A tryptophan on one strand of the target, flanked by a polar loop, lay against a helix of the starting minibinder. The target was a SulA-like leucine-rich domain-containing protein from Teredinibacter, possibly just one domain of it, and the binder was 94 residues long. Every structure and outcome described here was computed, and none was measured.

Target sequence: MANPVAKNAHPVSPATQPQPPEKKSSGLTEIVLPVSGSDFIGNFEMVLPMLAHLSHQTQNRWLTWITTTEISKADLSTYGFQLQNVQVVRVNQKDVSWVLWEALSNGTSSTVVANVEHLSKLDFDNFDSACRQGNCRGLIFRSRH

Starting binder: MDILKELLEKAGVSYEDALNYLEEPDSEEIKEVKKKFLNKNGKIVFIPLLNLFEPIFPDLSDEEQFKKAKEIREEYDSEELVYLFAYLIKKIIK

Co-folded model of the target and the binder:
């Protein structure tokens, strides 16, 4: 008898209680970069190999990078990114929050990356909830200062 | 206004050729595009449309991009758009 996916073999009625999303790699993580530089790639160089690795593990979803500055996909290719899984979304600062929320919550990204220098506790909790909605890993980078 | 026709013309592709491109509708290529472009309700998500619009319409404001994305989503069947976007990705957009 082969039941490799029988963890939920008998579905629980969804009408009685919403099941929490599976707690795999979903959730918001804030990462502090040690230096604020003038070059975007230079500022992120410490984490680019990790992001490139994540771009290969998207399970046919996106690694979405929300940015207010220009990021060239050609530049990313030198760090080993799987470019066909990467989308760079350039927006004005005023739109970062709602674009970030949409990307985290809509289910089409496995990983969402953004630079947000000032993230309140309320904003953190809201984006963390969006990550659970979209079953998504959110990575928020900010500089120290 | 026919925003999809405008998008295809700017990308340099024929709408009729895009529709005739359709390989087997349940191919793995199409299933992968569906995972990236459709939410759980089967509707086209806005973020990939914004990504398509920026290189094609570089002078659009954010508001104009969302307006065009909303028009496409409301005027066209989301399943049909998946096939058109698969064609665009394969031919023009990487």
């Amino acid at each position: 008898m082969a039941n490799p996916v029988a963890k939920n073999a008998h579905p629980v009625s969804p009408a009685t209680q919403p099941q929490p999303p599976e707690k795999k790699s979903s959730g918001l993580t804030e990462i502090v970069l040690p230096v604020s530089g003038s070059d975007f790639i230079g500022n992120f160089e410490m984490v680019l190999p990790m992001l490139a690795h994540l771009s290969h593990q998207t399970q046919n979803r996106w690694l979405t990078w929300i940015t207010t500055t220009e990021i060239s996909k050609a530049d990313l290719s030198t760090y080993g990114f799987q470019l066909q899984n990467v989308q760079v979304v350039r927006v004005n600062q005023k739109d970062v929050s709602w674009v970030l929320w949409e990307a985290l919550s809509n289910g089409t990204s496995s990983t969402v990356v953004a630079n947000v220098e000032h993230l309140s506790k309320l904003d953190f909790d809201n984006f963390d909830s969006a990550c659970r909605q979209g079953n998504c890993r959110g990575l928020i980078f900010r500089s120290r200062h | 206004m026919d925003i999809l026709k405008e998008l295809l013309e700017k990308a340099g592709v024929s709408y009729e050729d895009a529709l005739n491109y359709l390989e087997e509708p349940d191919s793995e290529e199409i299933k992968e595009v569906k995972k990236k472009f459709l939410n759980k309700n089967g509707k086209i998500v806005f973020i990939p449309l914004l990504n398509l619009f920026e290189p094609i319409f570089p002078d659009l404001s954010d508001e104009e991009q969302f307006k065009k994305a909303k028009e496409i989503r409301e005027e066209y069947d989301s399943e049909e758009l998946v096939y058109l976007f698969a064609y665009l990705i394969k031919k023009i957009i990487k």

That tryptophan was the target's Trp62, and the loop ran from Gln59 to Arg61. The site also took in strands bearing Gln87 and Val89 and a helix bearing Trp98, Glu102 and Asn106. Each mutant was built from, and compared with, the best design so far, called the reference. Substitutions always refer to the binder.

## Mutant 1: scattered positions

The first mutant was Tyr15Glu + Asn39Asp + Phe46Val + Glu63Asp. Binder Asn39 had grazed the target's Asn106 and Phe46 its Glu102, while Tyr15 and Glu63 had no stable contact. When these went into the binder, predicted affinity rose, and the mutant became the reference.

Asp39 still only brushed Asn106, and the other new residues held no lasting contact. The set made the binder more acidic and removed aromatic bulk, but the contacts did not explain the gain.

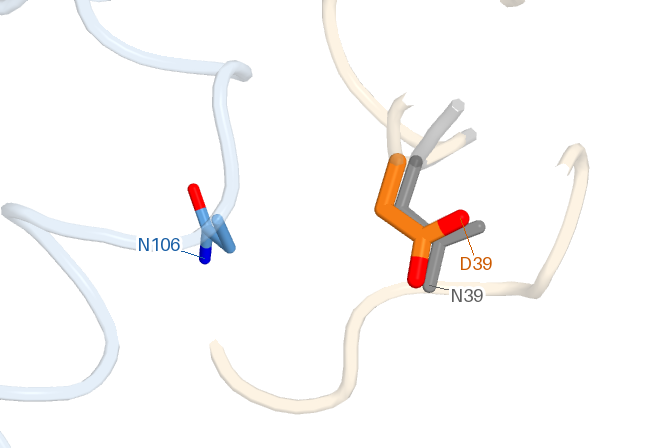
Asn39Asp beside target Asn106, with the old side chain in gray, the new one in orange and target residues in blue. In every panel, a dashed line is a polar contact in that particular model; only those that persist from model to model count as bonds in the text.

## Mutant 2: position 62

Asp62Val changed a residue in the binder's fifth helix that had only skimmed the target's Val91. This mutant looked like an improvement in the model and was carried forward.

The new valine packed against Val91. A carboxylate is costly to strip of water beside a hydrocarbon side chain, so a small nonpolar residue probably suited this spot better. As a lone substitution, it could take the credit.

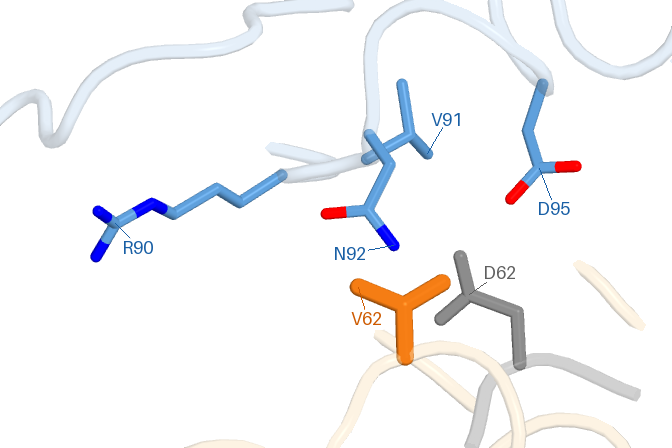
Asp62Val with target Arg90, Val91, Asn92 and Asp95.

## Mutant 3: in and around the third helix

In Glu28Ala + Glu32Asp + Lys36Pro + Phe37Tyr, binder Glu28 had grazed target Asn60, Glu32 had rested on it, and Phe37 had leaned on Trp62. Lys36 had lain along target Asn60, Arg61 and Trp62. It hydrogen-bonded to Asn85 and the backbone of Gln84, and through its own backbone to Trp62. Predicted binding went down sharply, and the reference stayed.

The model could not place this binder with confidence. Proline was a natural suspect, since it lacks lysine's reach and disrupts helical hydrogen bonding, but the other substitutions could have contributed.

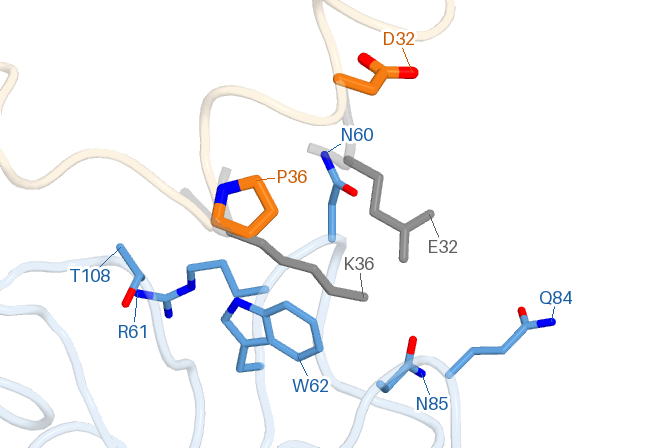
Lys36Pro and Glu32Asp with target Asn60, Arg61, Trp62, Gln84 and Asn85.

## Mutant 4: position 37

Phe37Tyr on its own added a hydroxyl to the binder ring that lay against target Trp62. With this substitution, predicted affinity held about level, and the reference kept its phenylalanine.

Tyrosine packed on Trp62 as well, its hydroxyl apparently adding little. It was therefore unlikely to have caused the previous mutant's collapse by itself.

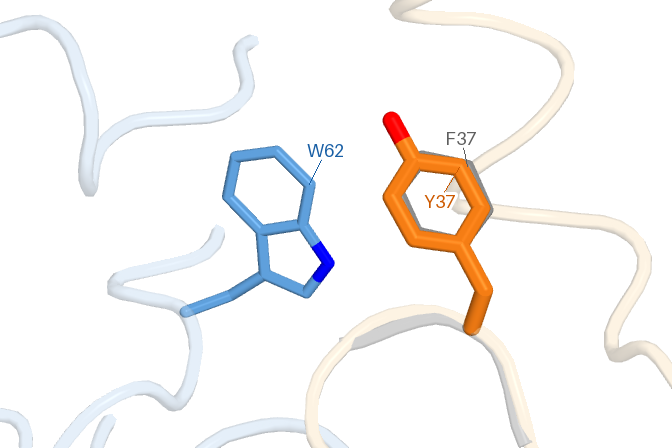
Phe37Tyr beside target Trp62.

## Mutant 5: position 36

Lys36Phe put an aromatic ring in place of the binder lysine that ran past target Trp62 to Gln84 and Asn85. The mutant looked like a large step backward in the prediction and was discarded.

No reliable bound arrangement emerged. A ring might seem a good partner for tryptophan, but lysine offered both a flexible hydrocarbon stem for packing and a charged tip for hydrogen bonding. Phenylalanine probably could not replace that combination.

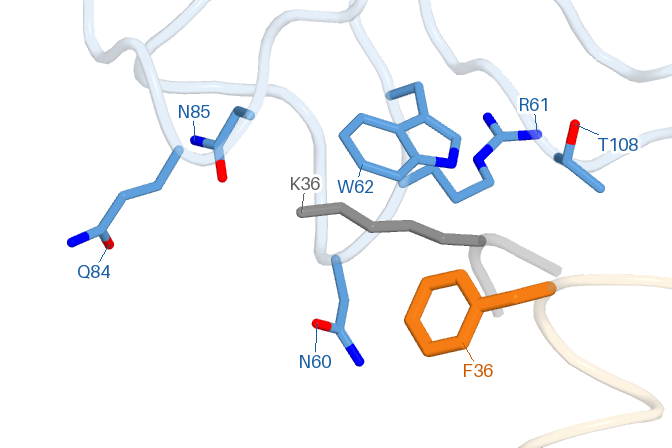
Lys36Phe with target Asn60, Arg61, Trp62, Gln84 and Asn85.

## Mutant 6: the fourth and fifth helices

Next came Ile47Met + Pro48Arg + Asn51Asp + Phe66Lys. Binder Ile47 had nestled against target Val89, Val99, Glu102 and Ala103, while Pro48 had met Trp62, Asn51 had met Gln87, and Phe66 had met Trp98. Computed binding dropped steeply, and the set was rejected.

The binder's position became uncertain. Putting charges where nonpolar side chains had covered the target's tryptophans plausibly hurt, although no single substitution could be blamed.

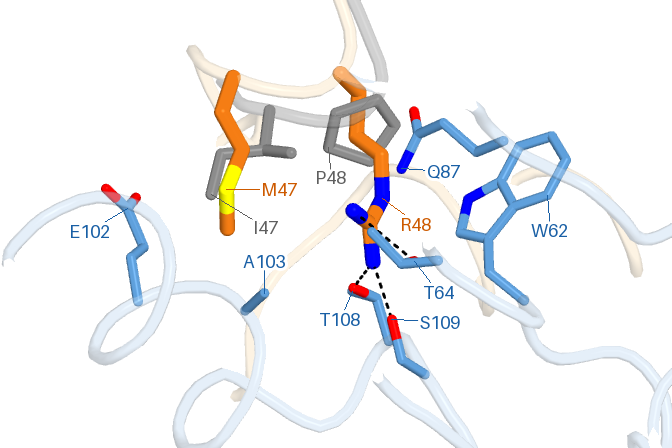
Pro48Arg and Ile47Met with target Trp62, Gln87, Glu102 and Ala103.

## Mutant 7: positions 36, 37, 45 and 51

Lys36Ser + Phe37Ile + Val45His + Asn51Ser altered the binder's Lys36 and Phe37 beside target Trp62, along with Val45, which had rested on Asn106 and Thr108, and Asn51, which had touched Gln87. When these were introduced, predicted affinity fell, so the reference stood.

Ser36 packed on and hydrogen-bonded to Trp62 but no longer reached Gln84 or Asn85, and Ile37 only grazed Trp62 and Thr108. His45 kept Asn106, and Ser51 kept Gln87. Binder Ile89 moved onto Trp62, while Pro48 left it and Lys35 left Asn60. The smaller side chains probably covered this patch less well.

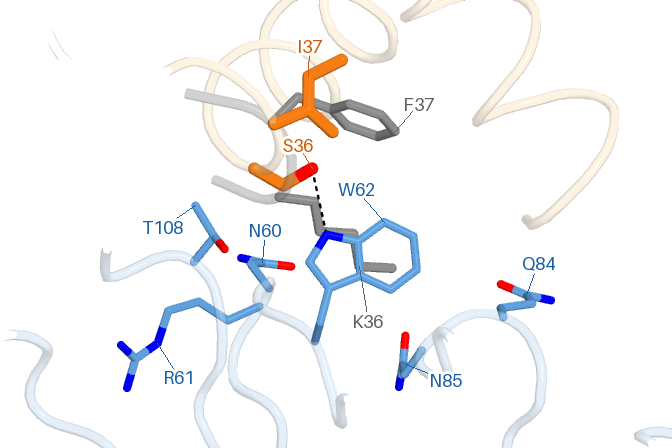
Lys36Ser and Phe37Ile with target Asn60, Trp62, Gln84, Asn85 and Thr108.

## Mutant 8: the end of the third helix

Lys36Val + Leu38Ser + Asp39Ser replaced the hydrogen-bonding lysine and two binder loop residues, which had lightly touched target Thr108 and Asn106 respectively. This looked like a major setback in the model and was not kept.

No trustworthy complex was predicted. Valine is short, has no polar tip and is less at home in a helix, any of which might have mattered, as might the loop changes.

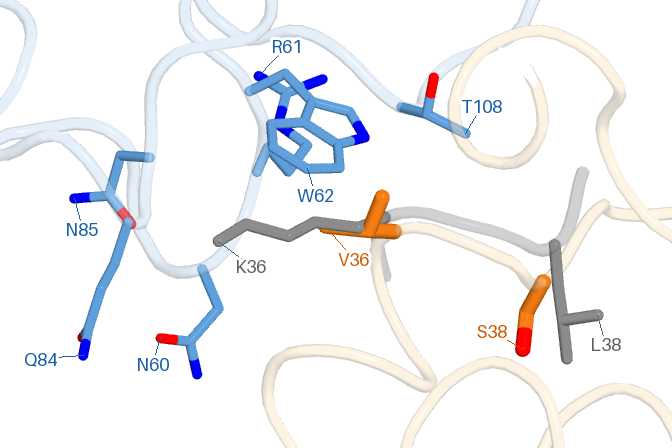
Lys36Val and Leu38Ser, laid onto the earlier design's pose, with target Trp62, Gln84, Asn85 and Thr108.

## Mutant 9: positions 36, 37 and 66

Lys36Arg + Phe37Leu + Phe66Tyr changed the binder residues that faced the target's tryptophans, Lys36 and Phe37 at Trp62 and Phe66 at Trp98. Predicted binding went down, and the reference remained.

Arg36 kept lysine's hydrogen bonds and added others to the backbone of target Asn60 and Arg61. Tyr66 stayed on Trp98 and hydrogen-bonded to Glu102. However, Leu37 and Pro48 lost Trp62, Asn51 lost Gln87, and a salt bridge that binder Asp63 had by then formed with target Lys94 disappeared. These losses seemed to outweigh the new bonds, leaving arginine's own effect unknown.

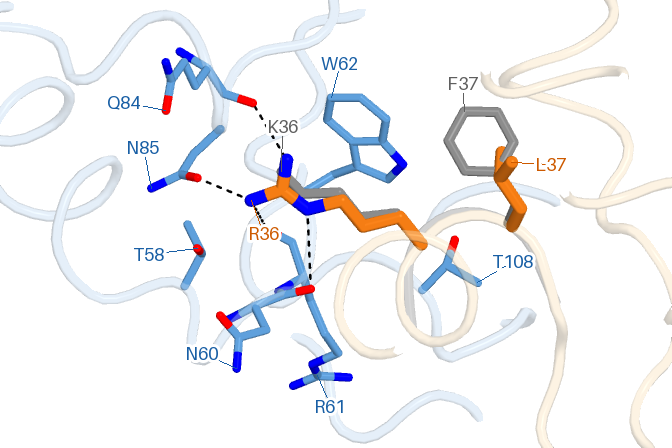
Lys36Arg and Phe37Leu with target Asn60, Arg61, Trp62, Gln84 and Asn85.

## Mutant 10: positions 32, 36 and 47

In Glu32Thr + Lys36Met + Ile47Val, binder Glu32 had touched target Asn60, Lys36 had reached Gln84 and Asn85, and Ile47 had spanned Val89, Val99, Glu102 and Ala103. With these in the binder, predicted affinity fell a long way, and the mutant was dropped.

Thr32 still met Asn60. Met36 reproduced lysine's packing and its backbone bond to Trp62, but not the bonds to Gln84 and Asn85. Val47 retained only Val89. The loss probably reflected the missing polar tip, the reduced packing, or both.

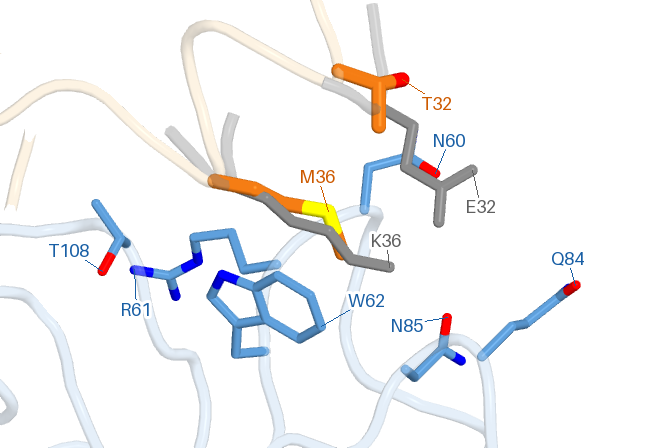
Lys36Met and Glu32Thr with target Asn60, Arg61, Trp62, Gln84 and Asn85.

## Mutant 11: loop residues

Lys40Asn + Val45Ala + Ile93Asn fell entirely in binder loops. Lys40 had brushed target Gln133, Val45 had packed against Asn106 and Thr108, and Ile93 had no regular partner. The mutant looked like an improvement in the prediction and became the reference.

Asn40 hydrogen-bonded to the backbone of target Ser105 and Gln133 and made a backbone-to-backbone bond with Asn106. Binder Asp39 settled onto Asn106, while Ala45 only skimmed valine's former partners. A short amide suits the exposed backbone at a helix end, making Asn40 the likeliest contributor, though it was never tested alone.

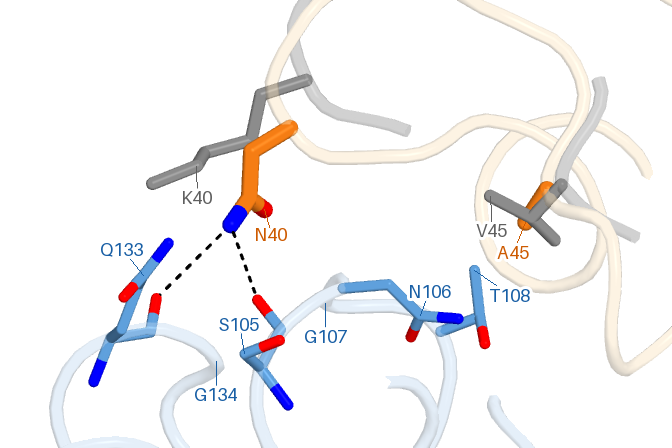
Lys40Asn and Val45Ala with target Ser105, Asn106, Thr108 and Gln133.

## Mutant 12: position 24

Glu24Ser changed a binder loop residue that had no lasting contact with the target. Computed binding stayed about where it was, and the reference was retained.

Serine found no partner either, so the lost charge apparently mattered little this far from the interface.

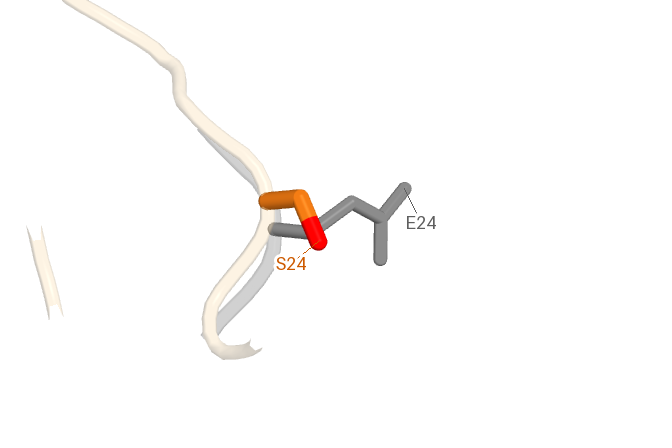
Glu24Ser, with no target residue near enough to be drawn.

## Mutant 13: positions 36, 47 and 72

Lys36Met + Ile47Val + Ile72Val revisited two earlier substitutions in the newer reference. Binder Lys36 had its usual contacts, Ile47 lay on target Val99 and Glu102, and Ile72 had no stable contact. When the set went in, predicted affinity fell, and it was not adopted.

Met36 again lacked the bonds to Gln84 and Asn85. Val47 packed on Glu102 and Ala103, binder Ala45 gained Asn106, and Val72 stayed off the target. With packing at position 47 shifted but preserved, suspicion fell mainly on the missing lysine tip.

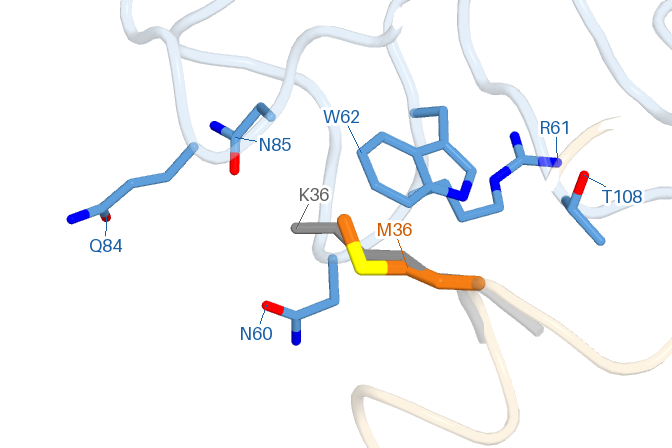
Lys36Met with target Asn60, Arg61, Trp62, Gln84 and Asn85.

## Mutant 14: positions 28, 68 and 89

In Glu28Lys + Lys68Met + Ile89Tyr, binder Glu28 had grazed target Asn60, while Lys68 and Ile89 had made no persistent contact. Predicted binding went up, and this mutant took over as the reference.

Tyr89 reached from the sixth helix to pack on target Trp62, whereas Lys28 and Met68 held no stable contact. Binder Lys35 gained Arg61 and Asn40 packed on Asn106, although Asn51 lost its packing on Gln87 and Asp39 came close to the like-charged Glu102. Additional aromatic cover for Trp62 was a plausible explanation, but it was not isolated.

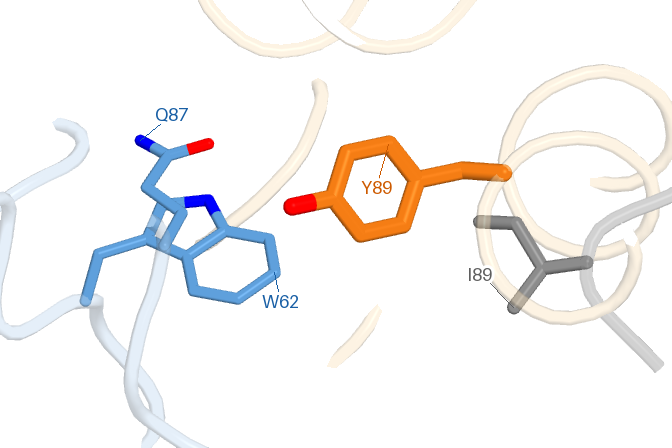
Ile89Tyr with target Trp62 and Gln87, the old binder laid onto the new pose.

## Mutant 15: positions 36, 46 and 47

Lys36Ala + Val46Ile + Ile47Arg changed the lysine beside target Trp62, the binder valine that now rested on Glu102, and the isoleucine on Val89, Glu102 and Ala103. With these substitutions, predicted affinity plunged, so the reference stayed.

The model found no convincing placement. Alanine removed nearly all of lysine's side chain, and arginine brought bulk and charge to a partly nonpolar patch. Either could have been damaging.

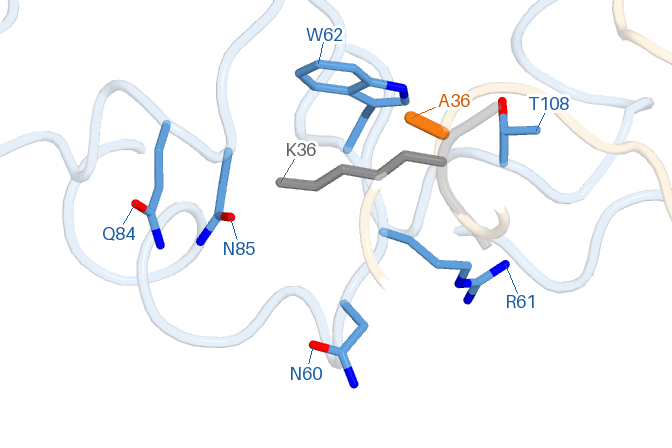
Lys36Ala, laid onto the earlier design's pose, with target Asn60, Arg61, Trp62, Gln84 and Asn85.

## Mutant 16: position 77

Asp77Pro altered a binder loop residue with no steady partner on the target. The mutant looked like a step backward in the model and was set aside.

Pro77 made no stable contact either, yet binder Val46 lost target Glu102, and binder Val62 lost Asp95 and Trp98. Proline restricts the backbone, so it may have shifted the neighboring helices and acted from a distance.

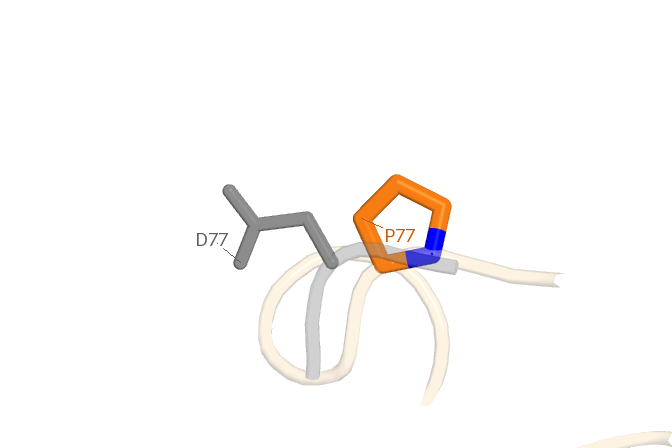
Asp77Pro, with no target residue close enough to be shown.

## Mutant 17: positions 32 and 46 to 48

In Glu32Thr + Val46Asn + Ile47Val + Pro48Asn, binder Glu32 had rested on target Asn60, Val46 on Glu102, and Ile47 on Val89, Glu102 and Ala103. Pro48 had skimmed Trp62 and Gln87. Predicted binding went down, and the reference was unchanged.

Asn46 and the backbone of Val47 hydrogen-bonded to Glu102, Asn48 bonded to Gln87, and Val47 kept isoleucine's packing partners. Meanwhile Thr32 only brushed Asn60, and binder Asn40 lost its packing on Asn106. Polar groups give up bonds to water when they enter an interface, which may be why the new bonds brought no net gain.

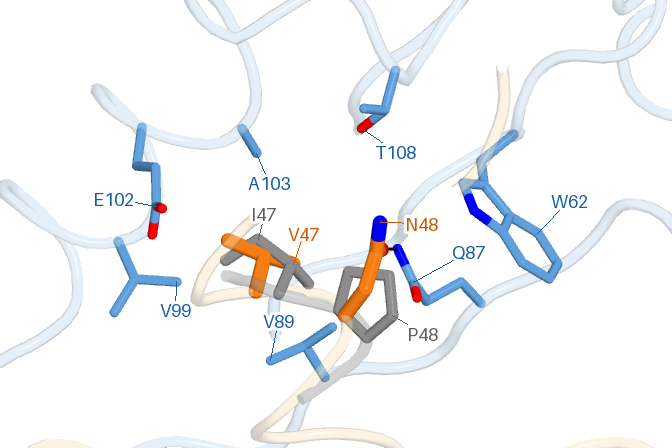
Ile47Val and Pro48Asn with target Trp62, Gln87, Val89, Glu102 and Ala103.

## What the predictions favored

The best design was mutant 14, which carried Tyr15Glu + Glu28Lys + Asn39Asp + Lys40Asn + Val45Ala + Phe46Val + Asp62Val + Glu63Asp + Lys68Met + Ile89Tyr + Ile93Asn. It was predicted to bind far better than the starting design, with a confidently modelled interface.

Final binder: MDILKELLEKAGVSEEDALNYLEEPDSKEIKEVKKKFLDNNGKIAVIPLLNLFEPIFPDLSVDEQFKMAKEIREEYDSEELVYLFAYLYKKINK

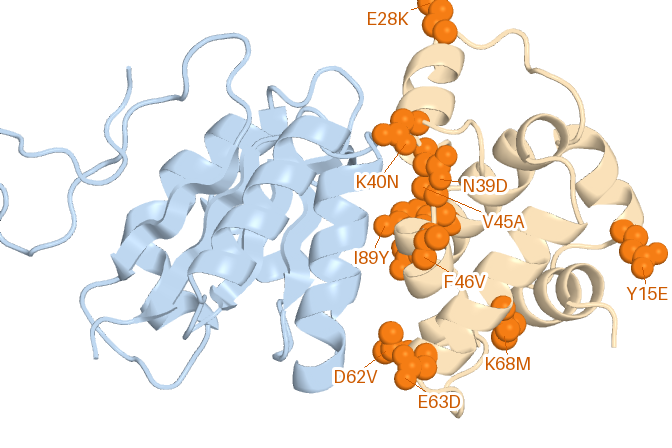
The final complex, with the target in pale blue, the binder in pale orange and side chains that differ from the start as orange spheres.

Above all, the predictions favored lysine at binder position 36, its stem along target Trp62 and its tip bonded to Gln84 and Asn85. Every mutant that replaced it fared worse, though only phenylalanine was tested alone. They also favored aromatic cover for the target's tryptophans, with phenylalanine or tyrosine at binder position 37 and tyrosine at 89 against Trp62, and phenylalanine at 66 against Trp98.

Elsewhere, the preferred binder had valine at 62 against target Val91 and Trp98, isoleucine at 47 against Val89 and Ala103, and asparagine at 40 bonding to the backbone around Ser105. Of these, only the valine was shown to help by itself. The predictions argued against shortening or uncharging Lys36, placing charges on the nonpolar patches, putting proline at position 77, and trading established packing for extra hydrogen bonds.